# Antibody design against an archaeal diphthamide synthase domain-containing protein

Target sequence: MRIAMISGGKDSIYAALLYGDIDLGVIFVYEFPRPSPHLLNIGKSIETLLLMGIPSIVIKLNKGREKIETIEALKKLGAKVIVAGDVYIDDHLRYMQSIADEIGAKLIEPLWSLDPVEVLYKEMEYGITTLFIGGISSLSSWIGKELSIDNVDDFIGYAKSIGIDPLGERGEYHTLVIYTPRHIQRLRYEIVRVDVFNDYLIARVI

Starting antibody Fv, with heavy (HC) and light (LC) chains each numbered sequentially: VH: EVQLVESGGGLVQPGGSLRLSCAASGFDSDYDVAHWVRQAPGKGLEWVGALGLFDLEEYNSNLKSRFTISRDTSKNTVYLQMNSLRAEDTAVYYCARKSLGGGQAGLEYWGQGTLVTVSS VL: DIQMTQSPSSLSASVGDRVTITCRASESIDRSVSWYQQKPGKAPKLLIYNLNNLESGVPSRFSGSGSGTDFTLTISSLQPEDFATYYCKQSLKVPETFGQGTKVEIK

Structure prediction before any mutation:
């Protein structure tokens, strides 16, 4: 089974699109001390994957057992290929490779070692439209806005002006994909509020 | 504000054991990536090991059998257990960390180091 | 293990000079190189991560470049506060490895 490690965000979805031949998307839910934008909006993450025609499952991992439970789950699913959207965080790559090795599966990382700004341009040029659902407070003017090829230059300019990676790989922001060329329609949503958690903003969508 | 404070260094005889601590504030240590890096007097930096994402243990191959990294999340503290110490282990030991939400591409935060001297 | 070979081991330069320090990996490390500055008696400081990304608060006179196995740290206009030892590090494969360091002296 060809499994995509997926969050509903632009990078994991783009990696899945580049590989193209995904049987199942797997969303792992962690016990984070701070609320995750993707966890708080999990229903929309599932919905956007369904609109792409990618079946998905959600697996909650118990704190302190994340690695062993991930291995057990992927073995039970018969994982032979694992696709992930890592770009430059070596700790994430080494973790994913360790999982794949223990399962006897092949790790595919289509975005690995690409220039982060180039990845963002490629995502937007591919036709991805994505919603900022979380980010650091200096990104407040972007939270709740959509990013696409039409405004990506404005965002990159802004991100550079405040000294952050425009791709957000270090967690500066998180997005929810609204549309790709594989979407049968745009994801419908309504922003109902923006919450603040220790200088991190989270848009709540229904 | 992020702060890292190493402790537990000192003088120890060859063959002995020592546990170093790295106390952190301003991190969530449950998901922090933590590294130990050492520097022998007058020498360059040497990577000792890491407690990676979800506590994936990684070590310098020369140290793997003698050194163990662990954490106590209730105290926001990462440990380096060093066993069967040798004279070549004499160094300043640095704790270096990065948060899940930033700095994971490089070692963003460093402590001041703690000196370990292995001598008869 | 991936060996990181820095050159030169030391250099002397004047304030305002352009300084380059090179680092060669024994095998491809993709973009998984970072650069650190260390002043005497202090912990190392991250300058550049993932080949060419400038860490927050680091002056723009610092830059990184290269690919695959050959990497360069450049200081476009050397300042008196840049007296330090500089290290490259690869983080693609375990064990992570540092270069042996380059001492920069200002004259």
């Amino acid at each position: 089974m060809r499994i995509a490690m997926i969050s509903g965000g632009k990078d994991s979805i783009y990696a899945a699109l580049l590989y193209g031949d995904i049987d199942l998307g797997v969303i792992f839910v962690y016990e984070f001390p701070r609320p995750s934008p993707h966890l708080l909006n999990i229903g929309k993450s599932i919905e956007t994957l369904l609109l792409m025609g990618i079946p998905s499952i959600v697996i909650k991992l118990n704190k302190g057992r994340e690695k062993i439970e991930t291995i057990e789950a992927l073995k039970k699913l018969g994982a032979k290929v694992i696709v992930a959207g890592d770009v430059y965080i070596d700790d994430h790559l080494r973790y994913m490779q360790s999982i794949a090795d223990e399962i006897g599966a092949k790790l595919i990382e289509p975005l690995w070692s690409l220039d982060p700004v180039e990845v963002l341009y490629k995502e937007m040029e591919y036709g991805i439209t994505t919603l900022f659902i979380g980010g650091i407070s200096s990104l407040s003017s972007w939270i709740g806005k959509e990013l696409s090829i039409d405004n990506v230059d404005d965002f990159i300019g802004y991100a550079k002006s405040i000294g952050i990676d425009p791709l957000g790989e270090r967690g500066e922001y998180h997005t929810l994909v609204i549309y790709t060329p594989r979407h049968i329609q745009r994801l419908r949503y309504e922003i109902v509020r923006v919450d603040v958690f220790n200088d991190y903003l989270i848009a709540r969508v229904i | 504000e992020v702060q890292l404070v190493e402790s537990g260094g000192g003088l120890v005889q060859p063959g002995g054991s020592l546990r170093l601590s790295c106390a952190a504030s301003g991190f969530d240590s449950d998901y922090d990536v933590a590294h130990w890096v050492r520097q022998a007097p007058g020498k360059g930096l040497e990577w000792v090991g890491a407690l990676g994402l979800f506590d994936l243990e990684e070590y310098n191959s020369n140290l793997k059998s003698r050194f163990t990294i662990s954490r106590d999340t209730s105290k926001n503290t990462v440990y380096l257990q060093m066993n069967s110490l040798r004279a070549e282990d004499t160094a300043v030991y640095y704790c270096a960390r990065k948060s899940l939400g930033g700095g994971q591409a490089g070692l963003e935060y460093w402590g001041q180091g703690t000196l370990v001297t292995v001598s008869s | 293990d991936i060996q990181m070979t820095q050159s030169p081991s030391s250099l002397s330069a004047s304030v305002g000079d352009r300084v380059t320090i090179t680092c060669r990996a024994s095998e491809s490390i993709d973009r998984s190189v970072s650069w650190y500055q260390q002043k005497p008696g202090k912990a190392p400081k991250l300058l550049i991560y993932n080949l060419n990304n400038l860490e927050s608060g680091v002056p723009s006179r610092f830059s990184g470049s290269g690919s695959g196995t050959d990497f360069t740290l450049t200081i476009s206009s050397l300042q008196p506060e840049d007296f330090a030892t500089y290290y490259c590090k690869q983080s693609l494969k375990v064990p992570e490895t540092f270069g042996q360091g380059t001492k920069v002296e200002i004259k």

All structures and outcomes here are computed predictions, not laboratory measurements.

## Trial 1

With the starting design as the baseline, what does swapping HC Gly101 to Phe in CDR-H3 do?

Result: Predicted binding is essentially unchanged. Glycine only grazes target Arg170, Gly171 and Glu172, while the new ring rests against target Phe32 and Pro33. A large side chain fits here, but the added nonpolar contact brings no clear benefit, so the swap is not kept.

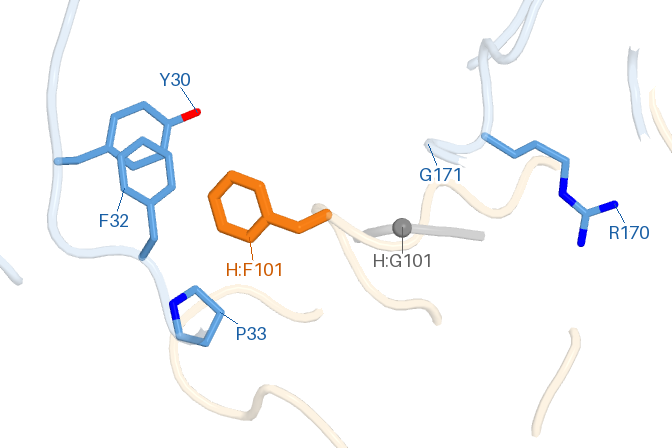
HC Gly101 to Phe near target Phe32, Pro33, Arg170 and Gly171, with the old side chain gray, the new one orange and target residues blue. These views use one predicted model apiece and draw its polar contacts as dashes; the text counts only contacts that most of the models share.

## Trial 2

What happens with HC Leu100 to Ile, also in CDR-H3?

Result: The swap leaves predicted binding about the same. Leucine brushes target His92 and Arg170, and isoleucine brushes Arg34 and Arg170. Neither sits firmly on the target, which probably explains why moving the side chain's branch matters so little. The baseline stays.

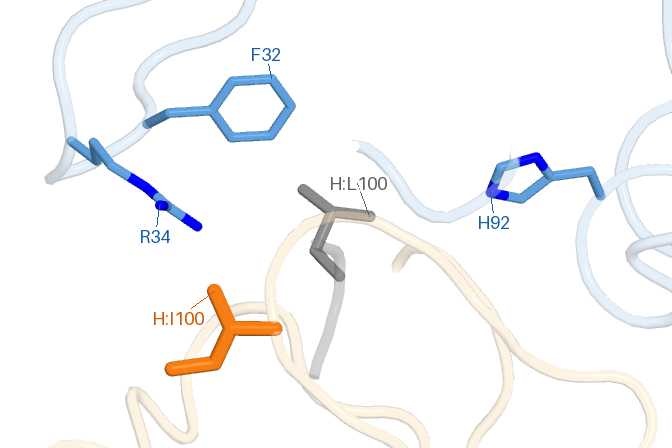
HC Leu100 to Ile, with target Phe32, Arg34 and His92.

## Trial 3

How does the design respond to LC Leu92 to His in CDR-L3?

Result: Predicted binding is reduced. Leucine lies against target Trp112, a natural partner for a hydrophobic side chain. The more polar histidine gives up that contact and only skims target Asp90. HC Glu58 is no longer close to the like-charged target Asp91, but any relief seems too small to compensate. Leucine stays.

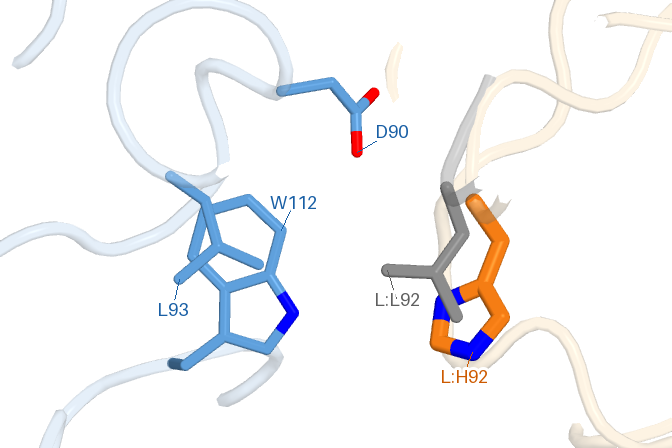
LC Leu92 to His, with target Asp90, Leu93 and Trp112.

## Trial 4

What is the combined effect of HC Tyr31 to Lys in CDR-H1, HC Glu58 to Trp in CDR-H2 and HC Gln104 to Arg in CDR-H3?

Result: Predicted binding is sharply reduced, and the antibody cannot be placed reliably on the target. In the baseline, HC Tyr31 lies against target Phe32 and Pro33 and hydrogen-bonds to Glu66 and the backbone of Glu31. HC Glu58 forms a salt bridge with target Arg94, while HC Gln104 only grazes target Ile89.

Lysine lacks the aromatic ring and tryptophan cannot form a salt bridge. Either loss could matter, but the swaps cannot be judged separately. None is kept.

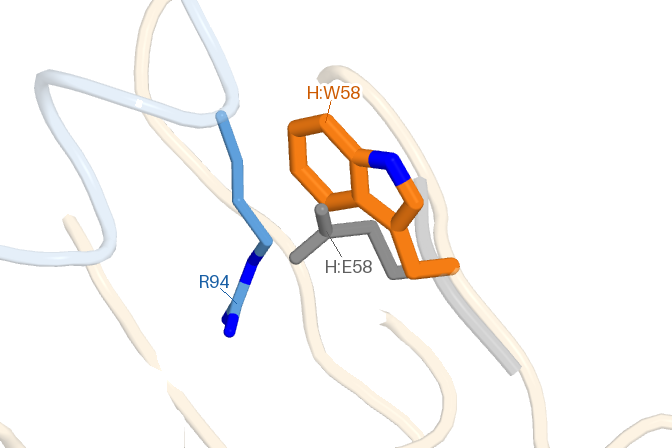
HC Glu58 to Trp beside target Arg94, with the variant overlaid on the baseline pose.

## Trial 5

Does HC Asp28 to Ser in CDR-H1 make a difference?

Result: Predicted binding is effectively unchanged. Aspartate rests against target Pro33, whereas serine has no lasting contact with the target. Proline offers no charged partner for a carboxylate, and this contact appears dispensable. The baseline keeps aspartate.

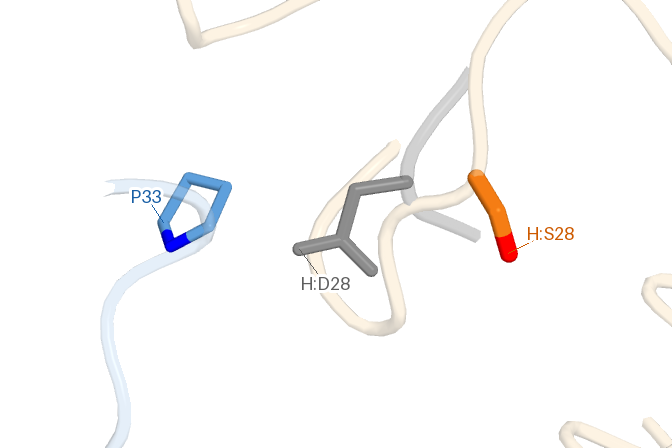
HC Asp28 to Ser, with target Pro33.

## Trial 6

What follows from HC Asp30 to Phe in CDR-H1, HC Leu56 to Tyr in CDR-H2 and LC Ser91 to Asp in CDR-L3?

Result: Together they greatly reduce predicted binding, leaving the binding geometry uncertain. In the baseline, HC Asp30 forms a salt bridge with target Lys63, and HC Leu56 sits against target Ser98. LC Ser91 hydrogen-bonds to target Asp90 and, through its backbone, to Arg94.

Phenylalanine removes the charge facing target Lys63, tyrosine needs more room than leucine, and the new aspartate would face the negatively charged target Asp90. Each is a possible cause, and all are discarded.

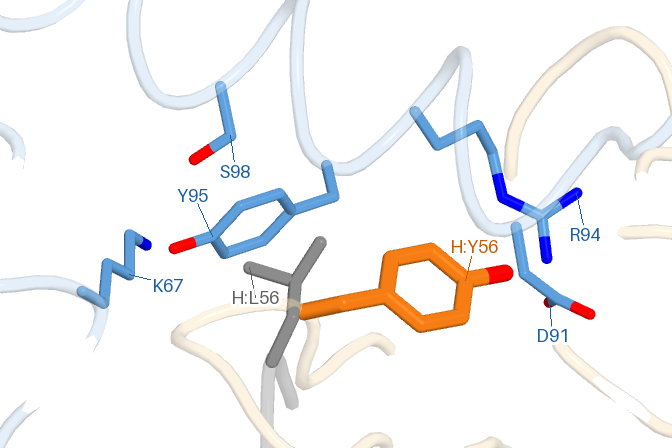
HC Leu56 to Tyr near target Lys67, Arg94, Tyr95 and Ser98, with the variant overlaid on the baseline pose.

## Trial 7

How does HC Phe54 to Val in CDR-H2 fare alongside LC Arg31 to Tyr and LC Ser32 to Asn in CDR-L1?

Result: Predicted binding is strongly reduced, and no dependable model of the complex emerges. The baseline's HC Phe54 nestles against target Tyr30, Glu66 and Tyr95, a surface that the smaller valine would probably cover less well. LC Arg31 contacts target Ser113 and forms a salt bridge with Asp115, which tyrosine cannot do. LC Ser32 hydrogen-bonds to target Asp90, and the longer asparagine may not suit that spacing. Which change matters most is unresolved, and the baseline stands.

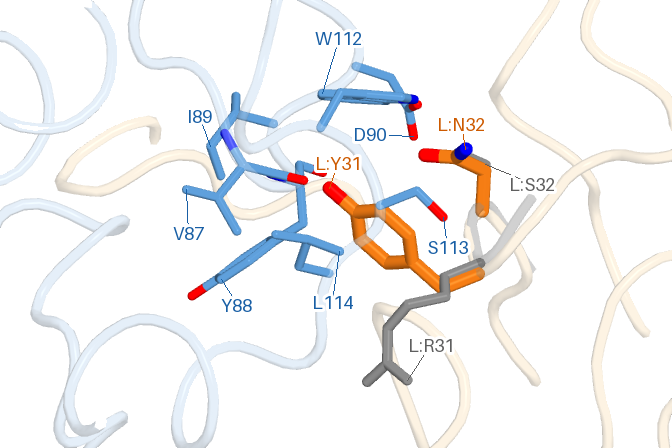
LC Arg31 to Tyr and LC Ser32 to Asn near target Asp90, Trp112 and Ser113, with the variant overlaid on the baseline pose.

## Trial 8

What comes of combining HC Ala105 to Leu in CDR-H3, LC Arg31 to Leu in CDR-L1 and LC Tyr49 to Phe in the framework?

Result: This set leaves predicted binding heavily reduced and the antibody's position in doubt. In the baseline, HC Ala105 touches target Tyr88, where leucine might be crowded. LC Tyr49 lies against target Tyr88 and Arg170 and hydrogen-bonds to the latter, but phenylalanine has no hydroxyl to offer. The charge that LC Arg31 presents to target Asp115 is removed again, though never on its own, so its importance remains uncertain. None of the swaps carries forward.

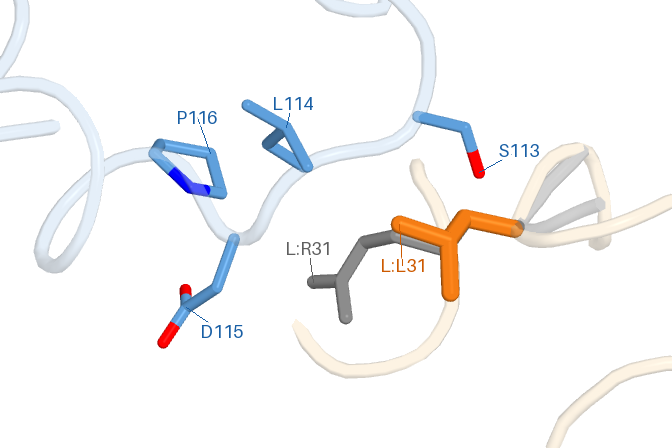
LC Arg31 to Leu near target Ser113, Leu114, Asp115 and Pro116, with the variant overlaid on the baseline pose.

## Trial 9

What does LC Ser91 to Asn in CDR-L3 do by itself?

Result: It reduces predicted binding. Asparagine still touches target Asp90 and retains the backbone hydrogen bond to Arg94, but serine's hydrogen bond to Asp90 is gone. An amide can donate hydrogen bonds too, so the likely problem is geometry: the short hydroxyl side chain seems better placed to meet this carboxylate. Serine stays.

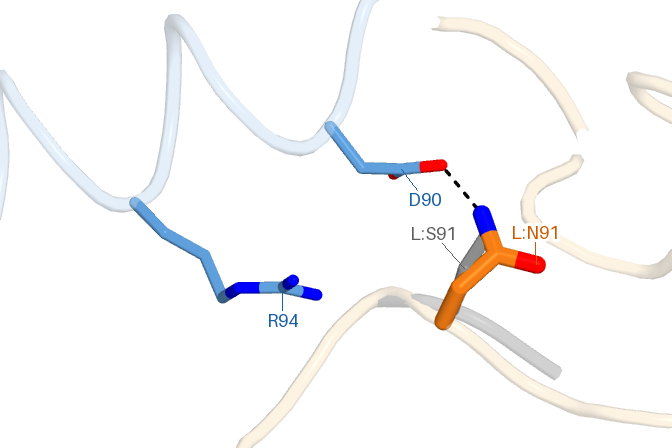
LC Ser91 to Asn, with target Asp90 and Arg94.

## Trial 10

How does LC Asn53 to Phe in CDR-L2 affect the design?

Result: Predicted binding is improved. Asparagine makes no consistent contact, whereas phenylalanine reaches target Tyr88, Pro116 and Asp165. Tyrosine and proline rings are good partners for an aromatic side chain, so the gain plausibly comes from covering their nonpolar faces. Elsewhere, HC Gln104 settles against target Asp91, and HC Asp30 loses its close packing with target Lys63. This design becomes the baseline.

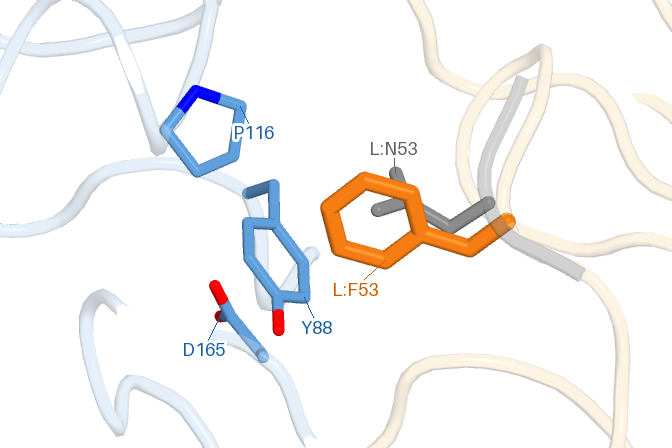
LC Asn53 to Phe, with target Tyr88, Pro116 and Asp165.

## Trial 11

What happens when CDR-H3 takes HC Leu100 to Ile, HC Gly101 to Glu and HC Gly102 to Tyr together?

Result: The combination improves predicted binding. In the baseline, HC Leu100 skims target Arg170, HC Gly101 has no stable contact, and HC Gly102 grazes target His92. Afterward, HC Ile100 brushes target Phe32, and HC Glu101 lightly touches target Phe32, Arg34 and Arg170 without forming a salt bridge. HC Tyr102 lies against target Ile136 and Gly171, and HC Tyr31 regains its hydrogen bond to target Glu66.

The tyrosine ring meeting a nonpolar surface is an appealing explanation, particularly as the isoleucine swap made little difference in trial 2. Tyrosine is not tested alone, however, so the credit belongs to the group. All three swaps join LC Phe53 in the new baseline.

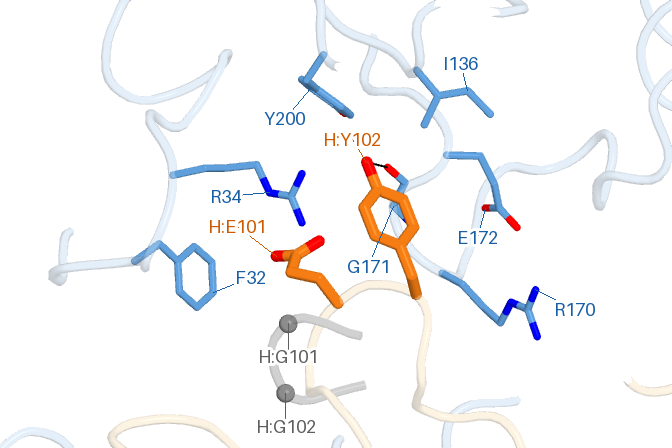
HC Gly102 to Tyr and HC Gly101 to Glu near target Phe32, Arg34, Ile136, Arg170 and Gly171, with the previous binder overlaid on the new pose.

## Trial 12

What is the effect of HC Leu56 to Phe in CDR-H2?

Result: Predicted binding is reduced. Phenylalanine keeps leucine's contact with target Ser98 and also reaches Lys67, Arg94 and Tyr95. HC Glu58 now presses against target Arg94, while LC Glu96 comes close to the like-charged target Asp91. The bulkier ring may disturb this charged cluster, although the contacts do not settle the cause. Touching more of the target is no guarantee of a gain, and leucine stays.

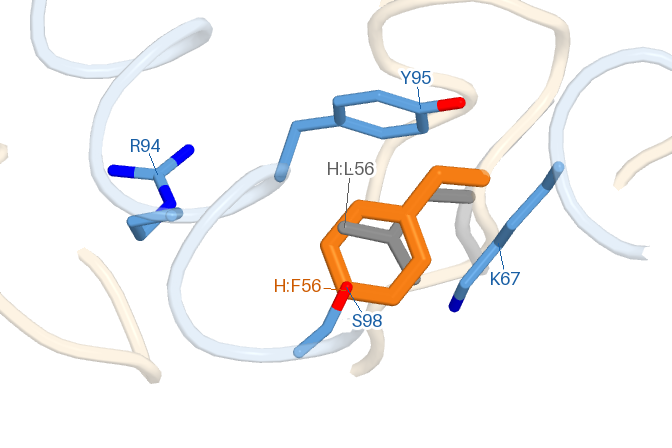
HC Leu56 to Phe, with target Lys67, Arg94, Tyr95 and Ser98.

## Trial 13

Where does HC Phe54 to Arg in CDR-H2 take the design?

Result: With arginine, predicted binding is reduced. It touches the same target residues, Tyr30, Glu66 and Tyr95, but forms no salt bridge with Glu66. HC Tyr31 also loses its hydrogen bond to that glutamate. This tyrosine-lined site probably suits a rigid aromatic ring better than a flexible, charged chain. The baseline keeps phenylalanine.

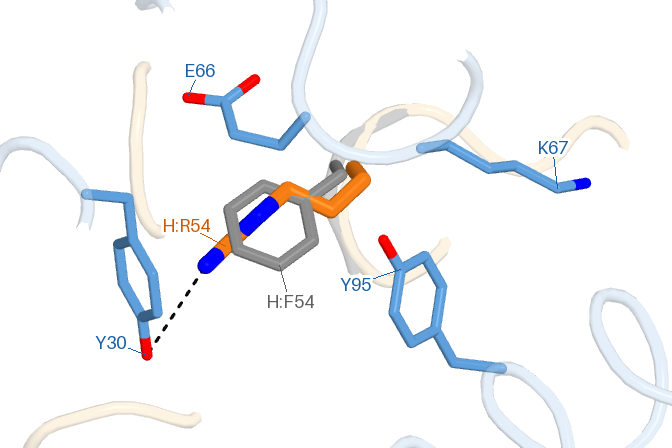
HC Phe54 to Arg, with target Tyr30, Glu66, Lys67 and Tyr95.

## Trial 14

How do HC Asp28 to Ile in CDR-H1, HC Leu56 to Phe in CDR-H2 and HC Glu101 to Phe in CDR-H3 perform together?

Result: The outcome is reduced predicted binding. HC Ile28 loses aspartate's faint contact with target Pro33, and HC Phe101 loses glutamate's light contacts with target Phe32, Arg34 and Arg170. HC Phe56 again extends beyond target Ser98 to Lys67 and Tyr95.

LC Glu55 gains a salt bridge with target Arg170, but LC Glu96 once more approaches target Asp91. Given trial 12, HC Phe56 could account for the decline, though the other swaps may contribute. The set is dropped.

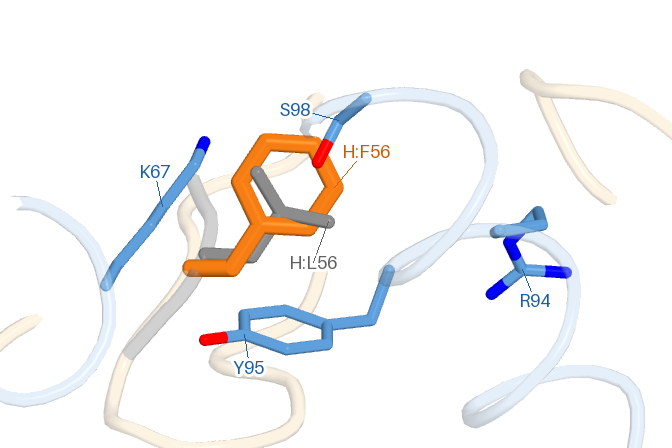
HC Leu56 to Phe within the combined variant, with target Lys67, Arg94, Tyr95 and Ser98.

## Trial 15

What does HC Asp28 to Ile do alone?

Result: Predicted binding remains virtually unchanged. The slight contact with target Pro33 disappears, and nearby HC Tyr31 comes to rest against target Tyr30. Both serine and isoleucine have now been tolerated, suggesting that this position contributes little. The baseline is retained.

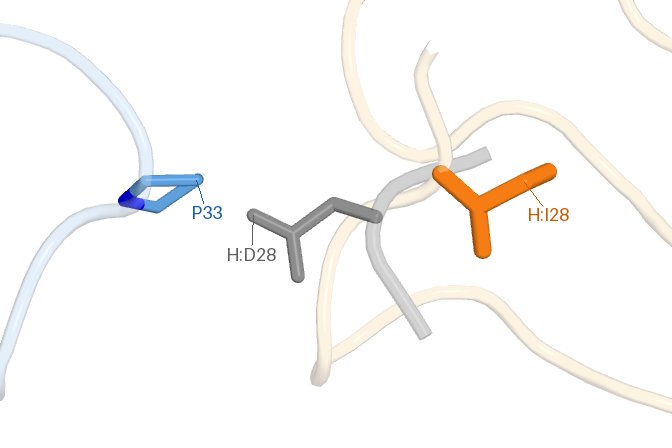
HC Asp28 to Ile, with target Pro33.

## Trial 16

What results from HC Asp28 to Glu in CDR-H1, HC Leu53 to Val in CDR-H2 and LC Asn50 to Lys in CDR-L2?

Result: These swaps reduce predicted binding. HC Glu28 lacks aspartate's glancing contact with target Pro33. HC Val53 still meets target Asp91 and Tyr95 but no longer reaches His92. LC Lys50 keeps asparagine's contact with target Tyr88 and adds a salt bridge with Asp90.

Poorer packing by valine may outweigh the new charge pair, or lysine may be costly to accommodate. The trial cannot distinguish these possibilities, and no swap is kept.

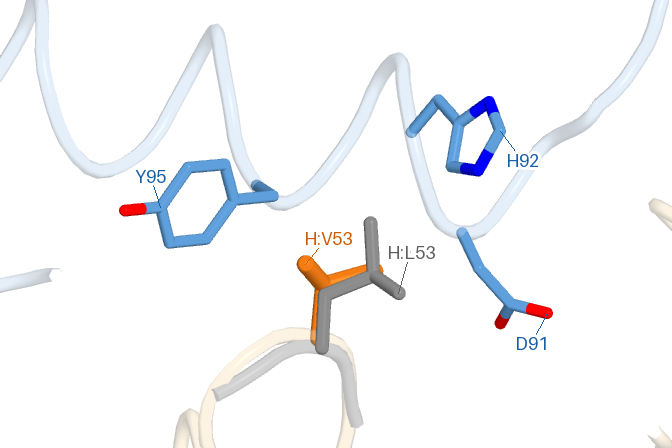
HC Leu53 to Val, with target Asp91, His92 and Tyr95.

## The best design overall

The design from trial 11 has better predicted binding than the start and a confidently modelled interface. It carries LC Asn53 to Phe, HC Leu100 to Ile, HC Gly101 to Glu and HC Gly102 to Tyr.

Final sequences: VH: EVQLVESGGGLVQPGGSLRLSCAASGFDSDYDVAHWVRQAPGKGLEWVGALGLFDLEEYNSNLKSRFTISRDTSKNTVYLQMNSLRAEDTAVYYCARKSIEYGQAGLEYWGQGTLVTVSS VL: DIQMTQSPSSLSASVGDRVTITCRASESIDRSVSWYQQKPGKAPKLLIYNLNFLESGVPSRFSGSGSGTDFTLTISSLQPEDFATYYCKQSLKVPETFGQGTKVEIK

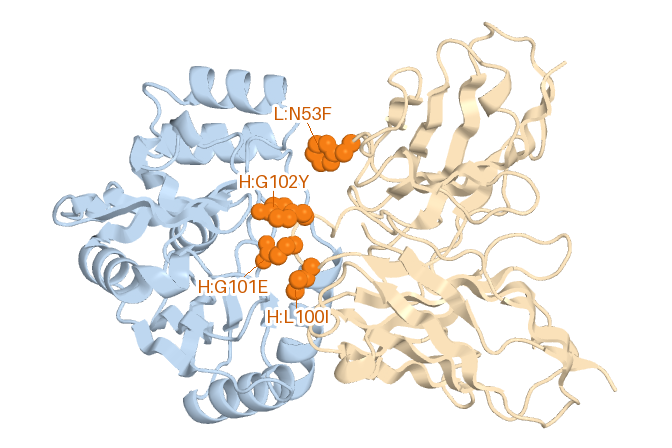
The whole final complex, with the target pale blue, the antibody pale orange and side chains that differ from the start as orange spheres.

## What this target wants from a binder

The predictions favor matched polar partners along the target helix bearing Asp90, Asp91 and Arg94. LC Ser32 and Ser91 hydrogen-bond to target Asp90, HC Lys98 pairs with target Asp91, and HC Glu58 and LC Glu96 pair with target Arg94. Further out, HC Asp30 meets target Lys63, HC Tyr31 bonds to target Glu66, LC Asp30 to target Trp112, and LC Tyr49 to target Arg170. Of these binder residues, only LC Ser91 is tested alone, and its small hydroxyl is preferred to an amide.

Around the helix, the predictions favor well-fitted hydrophobic side chains: LC Phe53 on target Tyr88 and Pro116, HC Phe54 against target Tyr30 and Tyr95, and LC Leu92 on target Trp112. HC Tyr102 on target Ile136 and Gly171 is favored as part of its group of swaps. HC positions 28, 100 and 101 appear more tolerant.

The models argue against arginine at HC 54, histidine at LC 92, asparagine at LC 91 and phenylalanine in place of HC Leu56. They also discourage replacing several established contact residues at once, as each large loss in predicted binding follows such a combination.